Scientist: The target is the HicA toxin of a Thermococcus toxin-antitoxin system: MPMKRDHLVSTLTSKGFQKVTNRDHDWFFFVDPHTGEVYTQIRTKLSRGKKYKTLSDDLLQKIRRQLKFENKKQFTDYIKCTYTHVDHYNSLKQRGLI

The starting nanobody, numbered sequentially, is: DVQLVESGGGLVQAGGSLGLSCAASGTIVDFDIMGWYRQAPGKQREMVATSLSEDNTLYADSAKGRFTISRDNAKNTVYLQMNSLKPEDTAVYYCNYILFYDDDSLESYWGQGTQVTVSS

Here is the predicted structure of the unmutated complex.
């Protein structure tokens, strides 16, 4: 299902990602919940503008893969608040991605 | 090629202050992220402070309230003002600069490090 850009942005910034705005994009980088370290290898960007107010399913799957969520269910659980910032940190650590 | 040169390290008494700077040389570009990390003997490198933009900064809990990161984009220089220093702040301090490209790639640059020693 498509999702509003502002909903994803709110979820990311409240649950472990730091937003960095440059030129035409908002960048999002994963932040260590224990130390505050910025892991730039775990990142995505969102374009700005009127045509990007709603994110397609295809774009959401691209974002999920870039943020290293393992599958669609895990990403959905993250959006619904059942999968936490710390949960994602633990997953990334166990997988050697950070 | 970009080279980062830290300066300002040294020996200081507990409770004292020290200012670090890190300047980029070589091919000059506008960097997106500038930050400070440190590594004490026998420990892993840890983030101290990160300037995500001129008005967006992150601090490690150990640095909050004592350290201030700032940047001068015109000089491609990042600063770390360290106040109320403690012996546990003793470490080699490294600056890190990051540039993002339109194709989602990035380049990350590290300085050689500067020693900060805080005596009790």
């Amino acid at each position: 299902m498509p999702m509003k850009r502002d909903h994803l942005v709110s979820t990311l910034t409240s649950k472990g990602f730091q937003k960095v705005t440059n030129r035409d994009h908002d960048w999002f980088f994963f932040v260590d919940p224990h130390t505050g370290e910025v892991y730039t290898q775990i990142r995505t960007k969102l374009s700005r503008g009127k045509k990007y107010k709603t994110l397609s399913d295809d774009l959401l799957q691209k974002i999920r893969r870039q943020l290293k969520f393992e599958n669609k269910k895990q990403f959905t659980d993250y959006i619904k608040c059942t999968y936490t910032h710390v949960d994602h940190y633990n997953s990334l650590k166990q997988r050697g991605l950070i | 090629d970009v080279q980062l040169v830290e300066s300002g390290g040294g020996l200081v008494q507990a409770g004292g202050s020290l200012g670090l700077s890190c300047a980029a040389s070589g091919t000059i570009v506008d960097f997106d992220i500038m930050g400070w990390y440190r590594q004490a003997p026998g420990k892993q490198r840890e983030m101290v402070a990160t300037s995500l933009s001129e008005d967006n900064t992150l601090y490690a809990d150990s640095a909050k309230g004592r350290f201030t990161i700032s940047r001068d984009n015109a000089k491609n220089t990042v600063y770390l003002q360290m106040n109320s220093l403690k012996p546990e702040d003793t470490a080699v301090y490294y600056c890190n600069y990051i540039l993002f490209y339109d194709d989602d790639s990035l380049e990350s640059y590290w300085g050689q490090g500067t020693q900060v020693t805080v005596s009790s």

Colleague: Every structure and binding change here is a computational prediction rather than an observation.

Scientist: If I introduce N56L/I98H/S105N into the nanobody, what happens to binding?

Colleague: Predicted binding drops sharply, so the starting sequence remains the working design. In CDR2, N56 hydrogen-bonds to the target's Q18 and K19 backbone, which leucine's side chain cannot do. CDR3's I98 and S105 only graze the target. The candidate has no reliable pose, so the cause is uncertain.

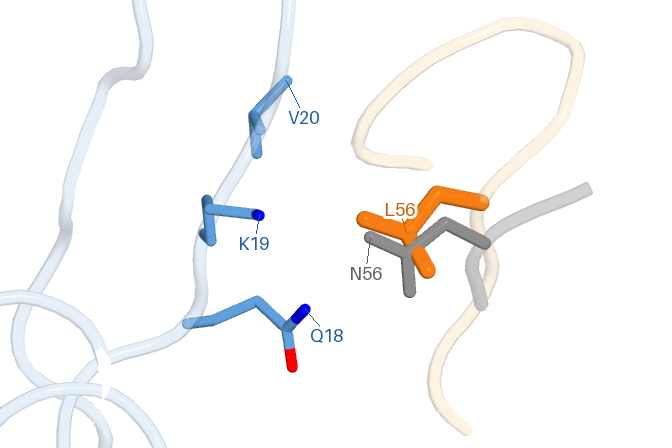
N56L near target Q18, K19 and V20, with the old side chain gray, the new one orange and target residues blue. These views use one predicted model apiece and draw its polar contacts as dashes; the text counts only contacts that most of the models share.

Scientist: How would you tag D104Y/L106Q in CDR3: better, worse or a tie?

Colleague: Worse, by prediction, and it is set aside. Tyrosine gives up D104's salt bridge to target K45 and hydrogen-bonds to target Q66 instead, while the binder's D103 takes over the bridge. Where L106 simply rests against target R43, glutamine hydrogen-bonds to R43 and T40. These gains may not repay the loop's rearrangement.

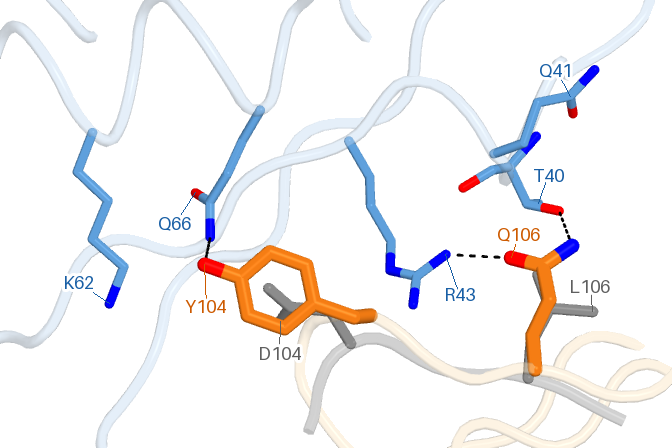
D104Y/L106Q near target T40, R43 and Q66, with the old binder overlaid on the new pose.

Scientist: Does L52G/S105R/L106Q bind less well than the working design?

Colleague: Yes, less well in the prediction, so we drop it. Glycine removes the CDR2 side chain covering target Q18 and V20, and arginine puts positive charge near target R43. Either could hurt, but the pose is too uncertain to tell.

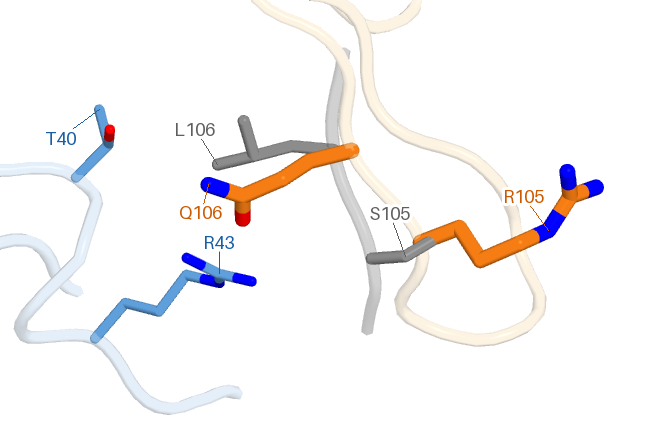
L106Q/S105R near target T40 and R43, with the variant overlaid on the earlier pose.

Scientist: Suppose someone swaps in L58I/S105T. Is that an upgrade?

Colleague: Yes, a predicted upgrade, and it becomes the working design. In CDR2, L58 lies against target Q18, whereas isoleucine also reaches V31 and G36. T105, like serine, only brushes target R43. A snugger hydrophobic fit at 58 is plausible, though the mutations are not tested separately.

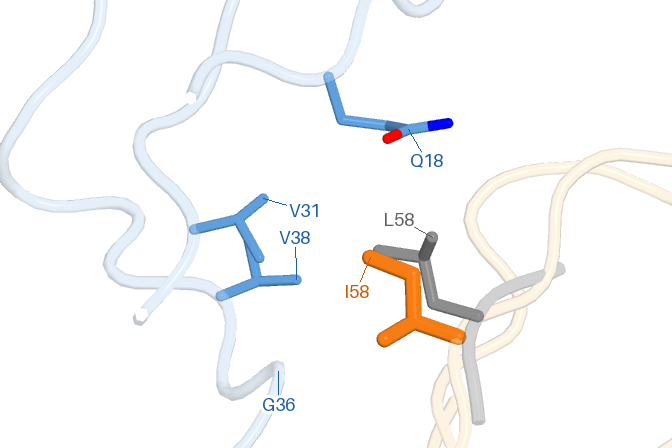
L58I among target Q18, V31, G36 and V38.

Scientist: Is N56L/D104Y/L106F expected to keep, gain or lose binding?

Colleague: To lose a great deal, so it goes no further. The nanobody docks differently. L56 meets target V20 without asparagine's hydrogen bonds, while Y104 and F106 leave target K45 and R43 for the helix around Q66. Greasy contacts seem a poor substitute for the polar ones lost.

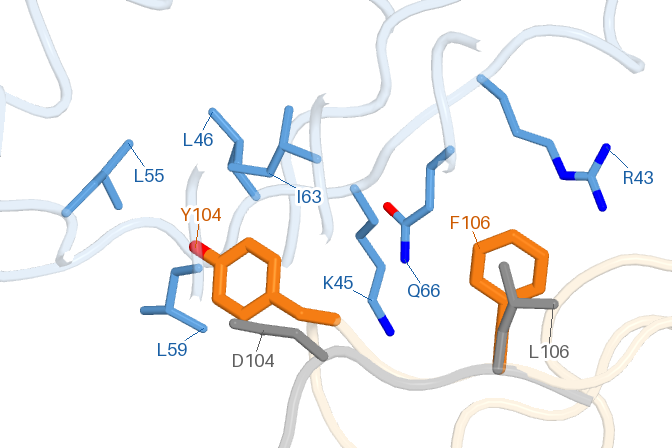
D104Y/L106F near target R43, K45, L59 and Q66, with the old binder overlaid on the new pose.

Scientist: Would you categorise I98V/D103E as affinity-enhancing, reducing or neutral?

Colleague: Strongly reducing, as modelled, and we discard it. D103 hardly reaches target K45, while the longer glutamate forms salt bridges with K45 and K62. However, the shorter V98 loses isoleucine's contact with target T40, and the binder's I58 slips off V31 and G36. The lost packing may outweigh the charge pairing.

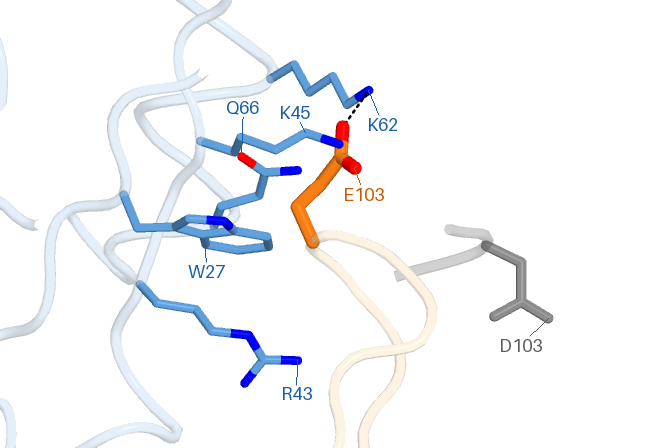
D103E near target W27, K45, K62 and Q66, with the old binder overlaid on the new pose.

Scientist: What happens to binding with D103G/L106A?

Colleague: It falls steeply in the prediction, so the working design stands. Alanine keeps little of leucine's contact with target R43, and the binder's D104 loses its salt bridge to K45. Glycine at 103 may loosen the loop that positions that acid.

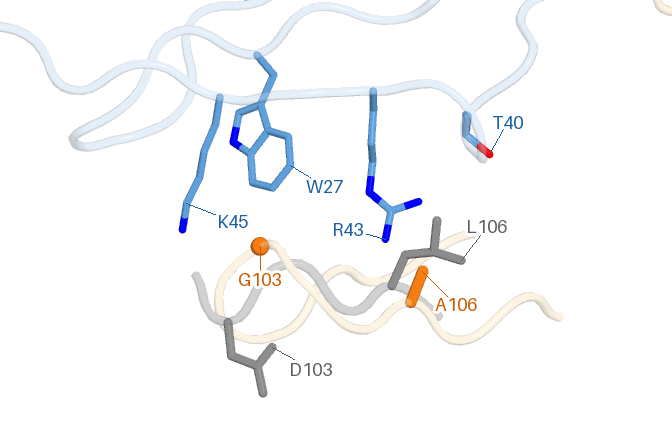
L106A/D103G near target W27, T40, R43 and K45.

Scientist: Better, worse or a tie for I98D/F100I/D102S?

Colleague: Much worse, computationally, and it is not kept. In CDR3, F100 lies against target W27, F29 and T40, while isoleucine ends up on K45 in a different pose. D98 trades T40 packing for a salt bridge to target R43, and S102 loses the backbone hydrogen bond to K45. The new charge pair apparently cannot compensate.

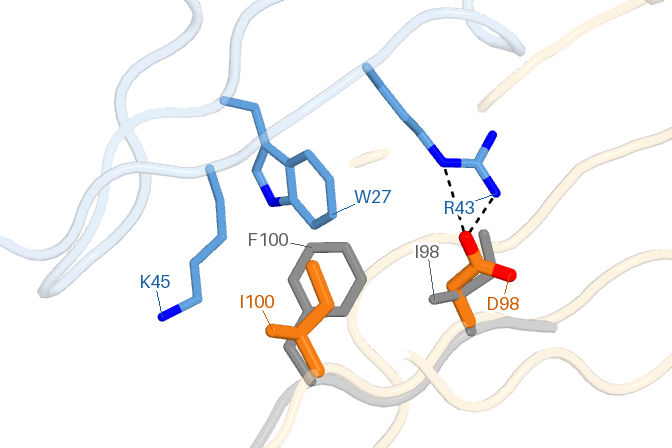
F100I/I98D near target W27, R43 and K45, with the old binder overlaid on the new pose.

Scientist: Does L52Q/D102E/L106D bind less well than the working design?

Colleague: Yes, far less well by prediction, so we leave it. Q52 keeps leucine's contact with target V20 but loses Q18, and E102 lets go of target K45. D106 forms a salt bridge with target R43, yet the binder's I58 and D104 both lose packing. Again, an acid beside R43 is not enough.

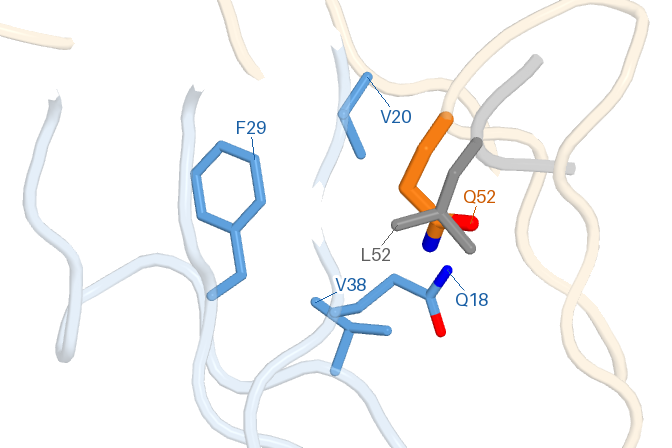
L52Q near target Q18, V20, F29 and V38.

Scientist: Would swapping in L99G/F100Y/D104N be an upgrade?

Colleague: No, a large predicted downgrade, and it is dropped. No trustworthy pose emerges, so I can only speculate. L99 has no steady target contact but may support CDR3, tyrosine adds a hydroxyl beside the target's aromatic patch, and asparagine removes the charge that pairs with target K45.

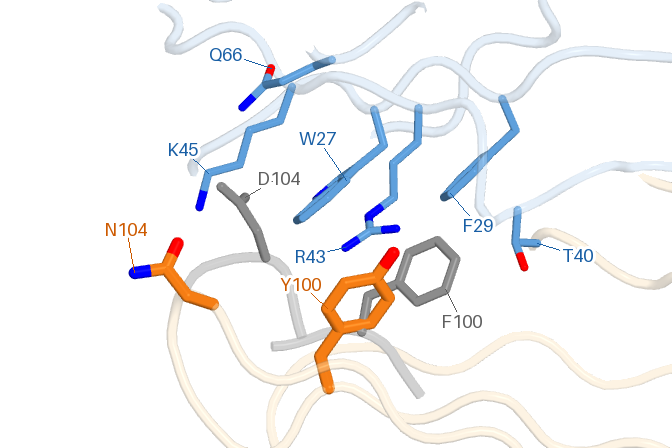
F100Y/D104N near target W27, F29, R43 and K45.

Scientist: Should T50Q/N56D/L99T keep, gain or lose binding?

Colleague: It is expected to lose heavily, so nothing carries forward. Glutamine lengthens the CDR2 side chain resting on target V38, and aspartate lacks the hydrogen-bond donor that N56 offers target Q18 and K19. With no dependable pose, neither these nor T99 can be singled out.

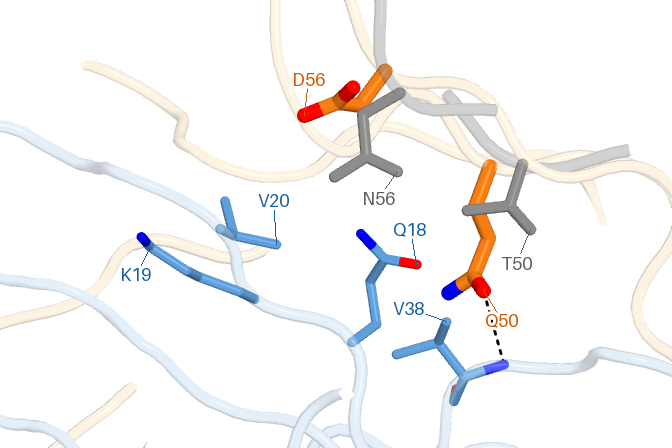
N56D/T50Q near target Q18, K19, V20 and V38.

Scientist: Which affinity category fits F100L/L106H: enhancing, reducing or neutral?

Colleague: Greatly reducing, in the model, and we pass over it. L100 keeps target F29 and gains R43 but leaves W27 and T40, while H106 moves from R43 to Q41. The binder's D104 also loses its K45 salt bridge, suggesting that CDR3 sits less favorably.

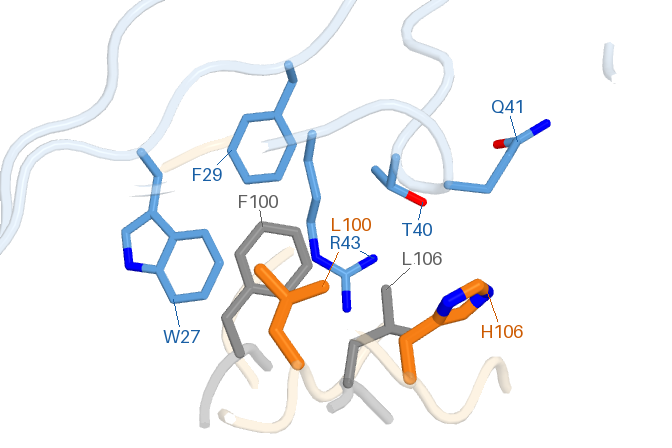
F100L/L106H near target W27, F29, Q41 and R43.

Scientist: If I introduce D30E/I98L/T105Y, what does binding do?

Colleague: Predicted binding decreases greatly, and the working design stays. CDR1's D30 has no steady target contact, leucine reshapes the side chain against target T40, and tyrosine adds bulk near target R43. The pose is unreliable, so the contacts offer no explanation.

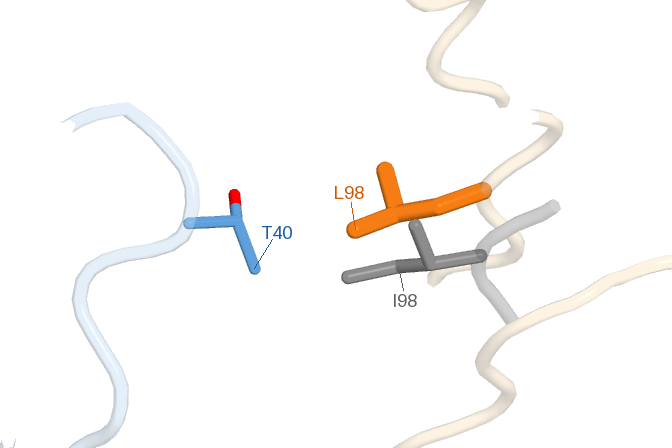
I98L beside target T40.

Scientist: And your tag for N56D/Y59P: better, worse or a tie?

Colleague: Far worse, as predicted, so it is discarded. D56 loses asparagine's hydrogen bonds to target Q18 and K19 and only skims V20. Position 59 hardly contacts the target with either residue, but proline may distort CDR2. The neighboring I58 trades target V31 for V38.

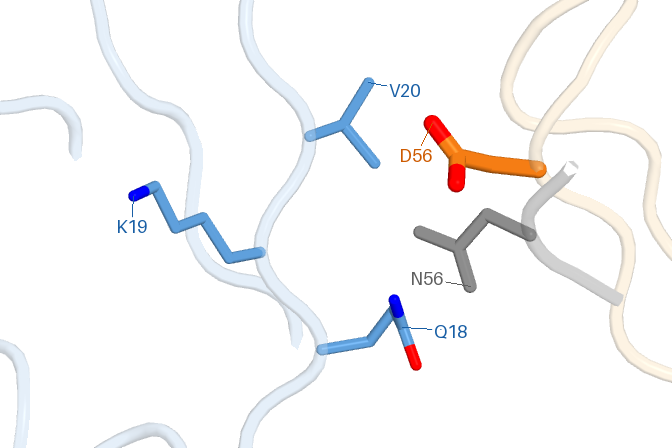
N56D near target Q18, K19 and V20.

Scientist: Does T50L/N56F bind less well than the working design?

Colleague: Yes, much less well in the model, and we set it aside. F56 lies against target Q18 and V20 without the hydrogen bonds, and L50 loses threonine's contact with V38. The pose shifts, pulling the framework's M47 off target G36. The extra bulk probably fits poorly.

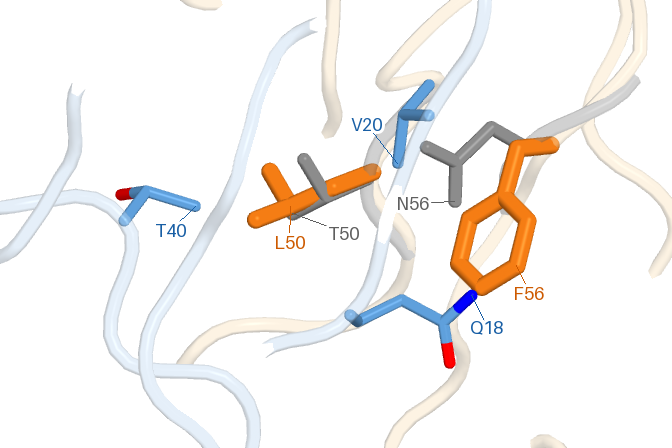
N56F/T50L near target Q18, V20 and T40, with the old binder overlaid on the new pose.

Scientist: Suppose we swap in F100V/D103E/L106Q. Is that an upgrade?

Colleague: Yes, a predicted upgrade, and this is now the working design. V100 keeps only target W27 from phenylalanine's contacts, while the binder's L52 picks up F29. E103 forms salt bridges with target K45 and K62 as D104 gives up its own. Q106 adds hydrogen bonds to target T40 and R43, and CDR1's D30 pairs with target R23.

D103E and L106Q both appear in earlier losing candidates, so context seems to matter. Perhaps the smaller valine lets the loop settle, but no mutation can take sole credit.

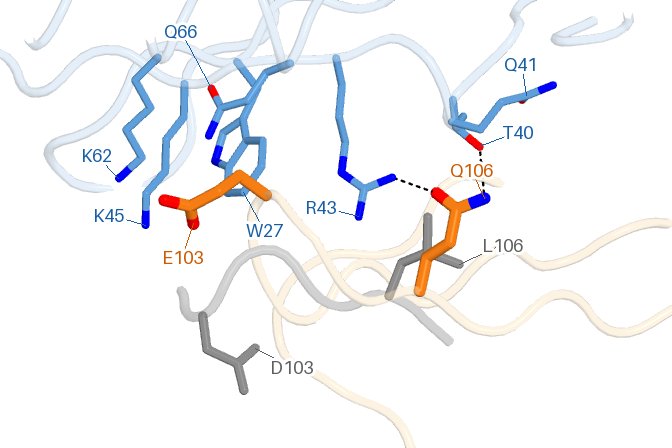
L106Q/D103E near target T40, R43, K45 and K62.

Scientist: Is N56E/Q106W expected to keep, gain or lose binding?

Colleague: To lose substantially, so it is not adopted, and there is no credible pose. Glutamate lacks N56's donor group for target Q18 and K19, and bulky tryptophan is unlikely to reproduce Q106's hydrogen bonds to target T40 and R43.

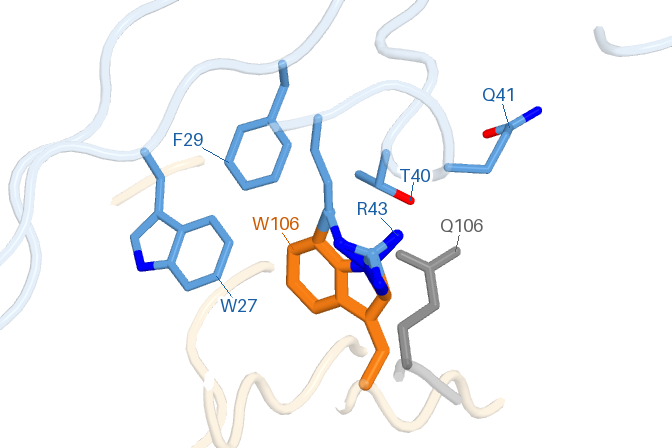
Q106W near target T40, Q41 and R43.

Scientist: Would you call N56Q/E103Q affinity-enhancing, reducing or neutral?

Colleague: Reducing, by prediction, so the working design stands. Q56 still hydrogen-bonds to the target's K19 backbone but loses Q18. Q103 keeps glutamate's packing on target K45 and Q66, yet cannot form the K45 and K62 salt bridges. Length at 56 and charge at 103 may both matter.

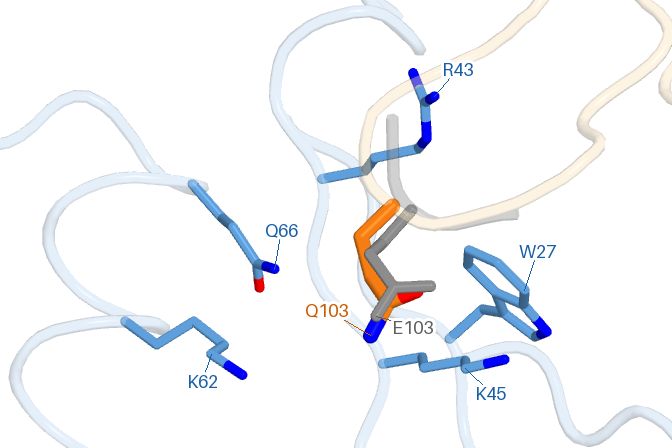
E103Q near target R43, K45, K62 and Q66.

Scientist: Which design comes out best overall?

Colleague: The one carrying L58I/F100V/D103E/S105T/L106Q, which has a confidently modelled interface and is predicted to bind far better than the start: DVQLVESGGGLVQAGGSLGLSCAASGTIVDFDIMGWYRQAPGKQREMVATSLSEDNTIYADSAKGRFTISRDNAKNTVYLQMNSLKPEDTAVYYCNYILVYDEDTQESYWGQGTQVTVSS

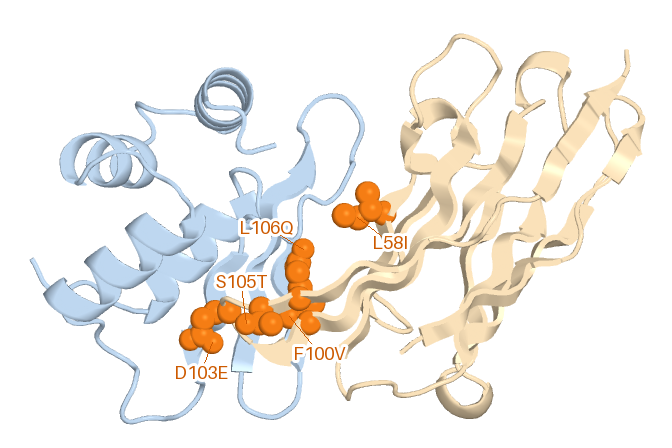
The final complex, with the target pale blue, the binder pale orange and side chains that differ from the start as orange spheres.

Scientist: So what does this target want from a binder?

Colleague: The predictions favor hydrophobic cover for the target's strands, with binder F31, I33 and L52 around F29, I58 against V31, I98 on T40 and V100 on W27. Compact T50 suits target V38. Asparagine at binder position 56 supplies hydrogen bonds to target Q18 and K19, and every candidate replacing it fares worse, though always alongside other mutations.

The target's basic residues appear to want well-placed acids, with binder E103 reaching K45 and K62, and D30 meeting R23. Target R43 is served by hydrogen bonds from the CDR3 backbone and from Q106, which also engages T40.

The predictions argue against extra bulk at binder positions 50 and 106, replacing I98, neutralising the acid that pairs with target K45, and putting glycine or proline into these loops. They also discourage judging a mutation by its new salt bridge alone, since several candidates gain one while losing the packing around it.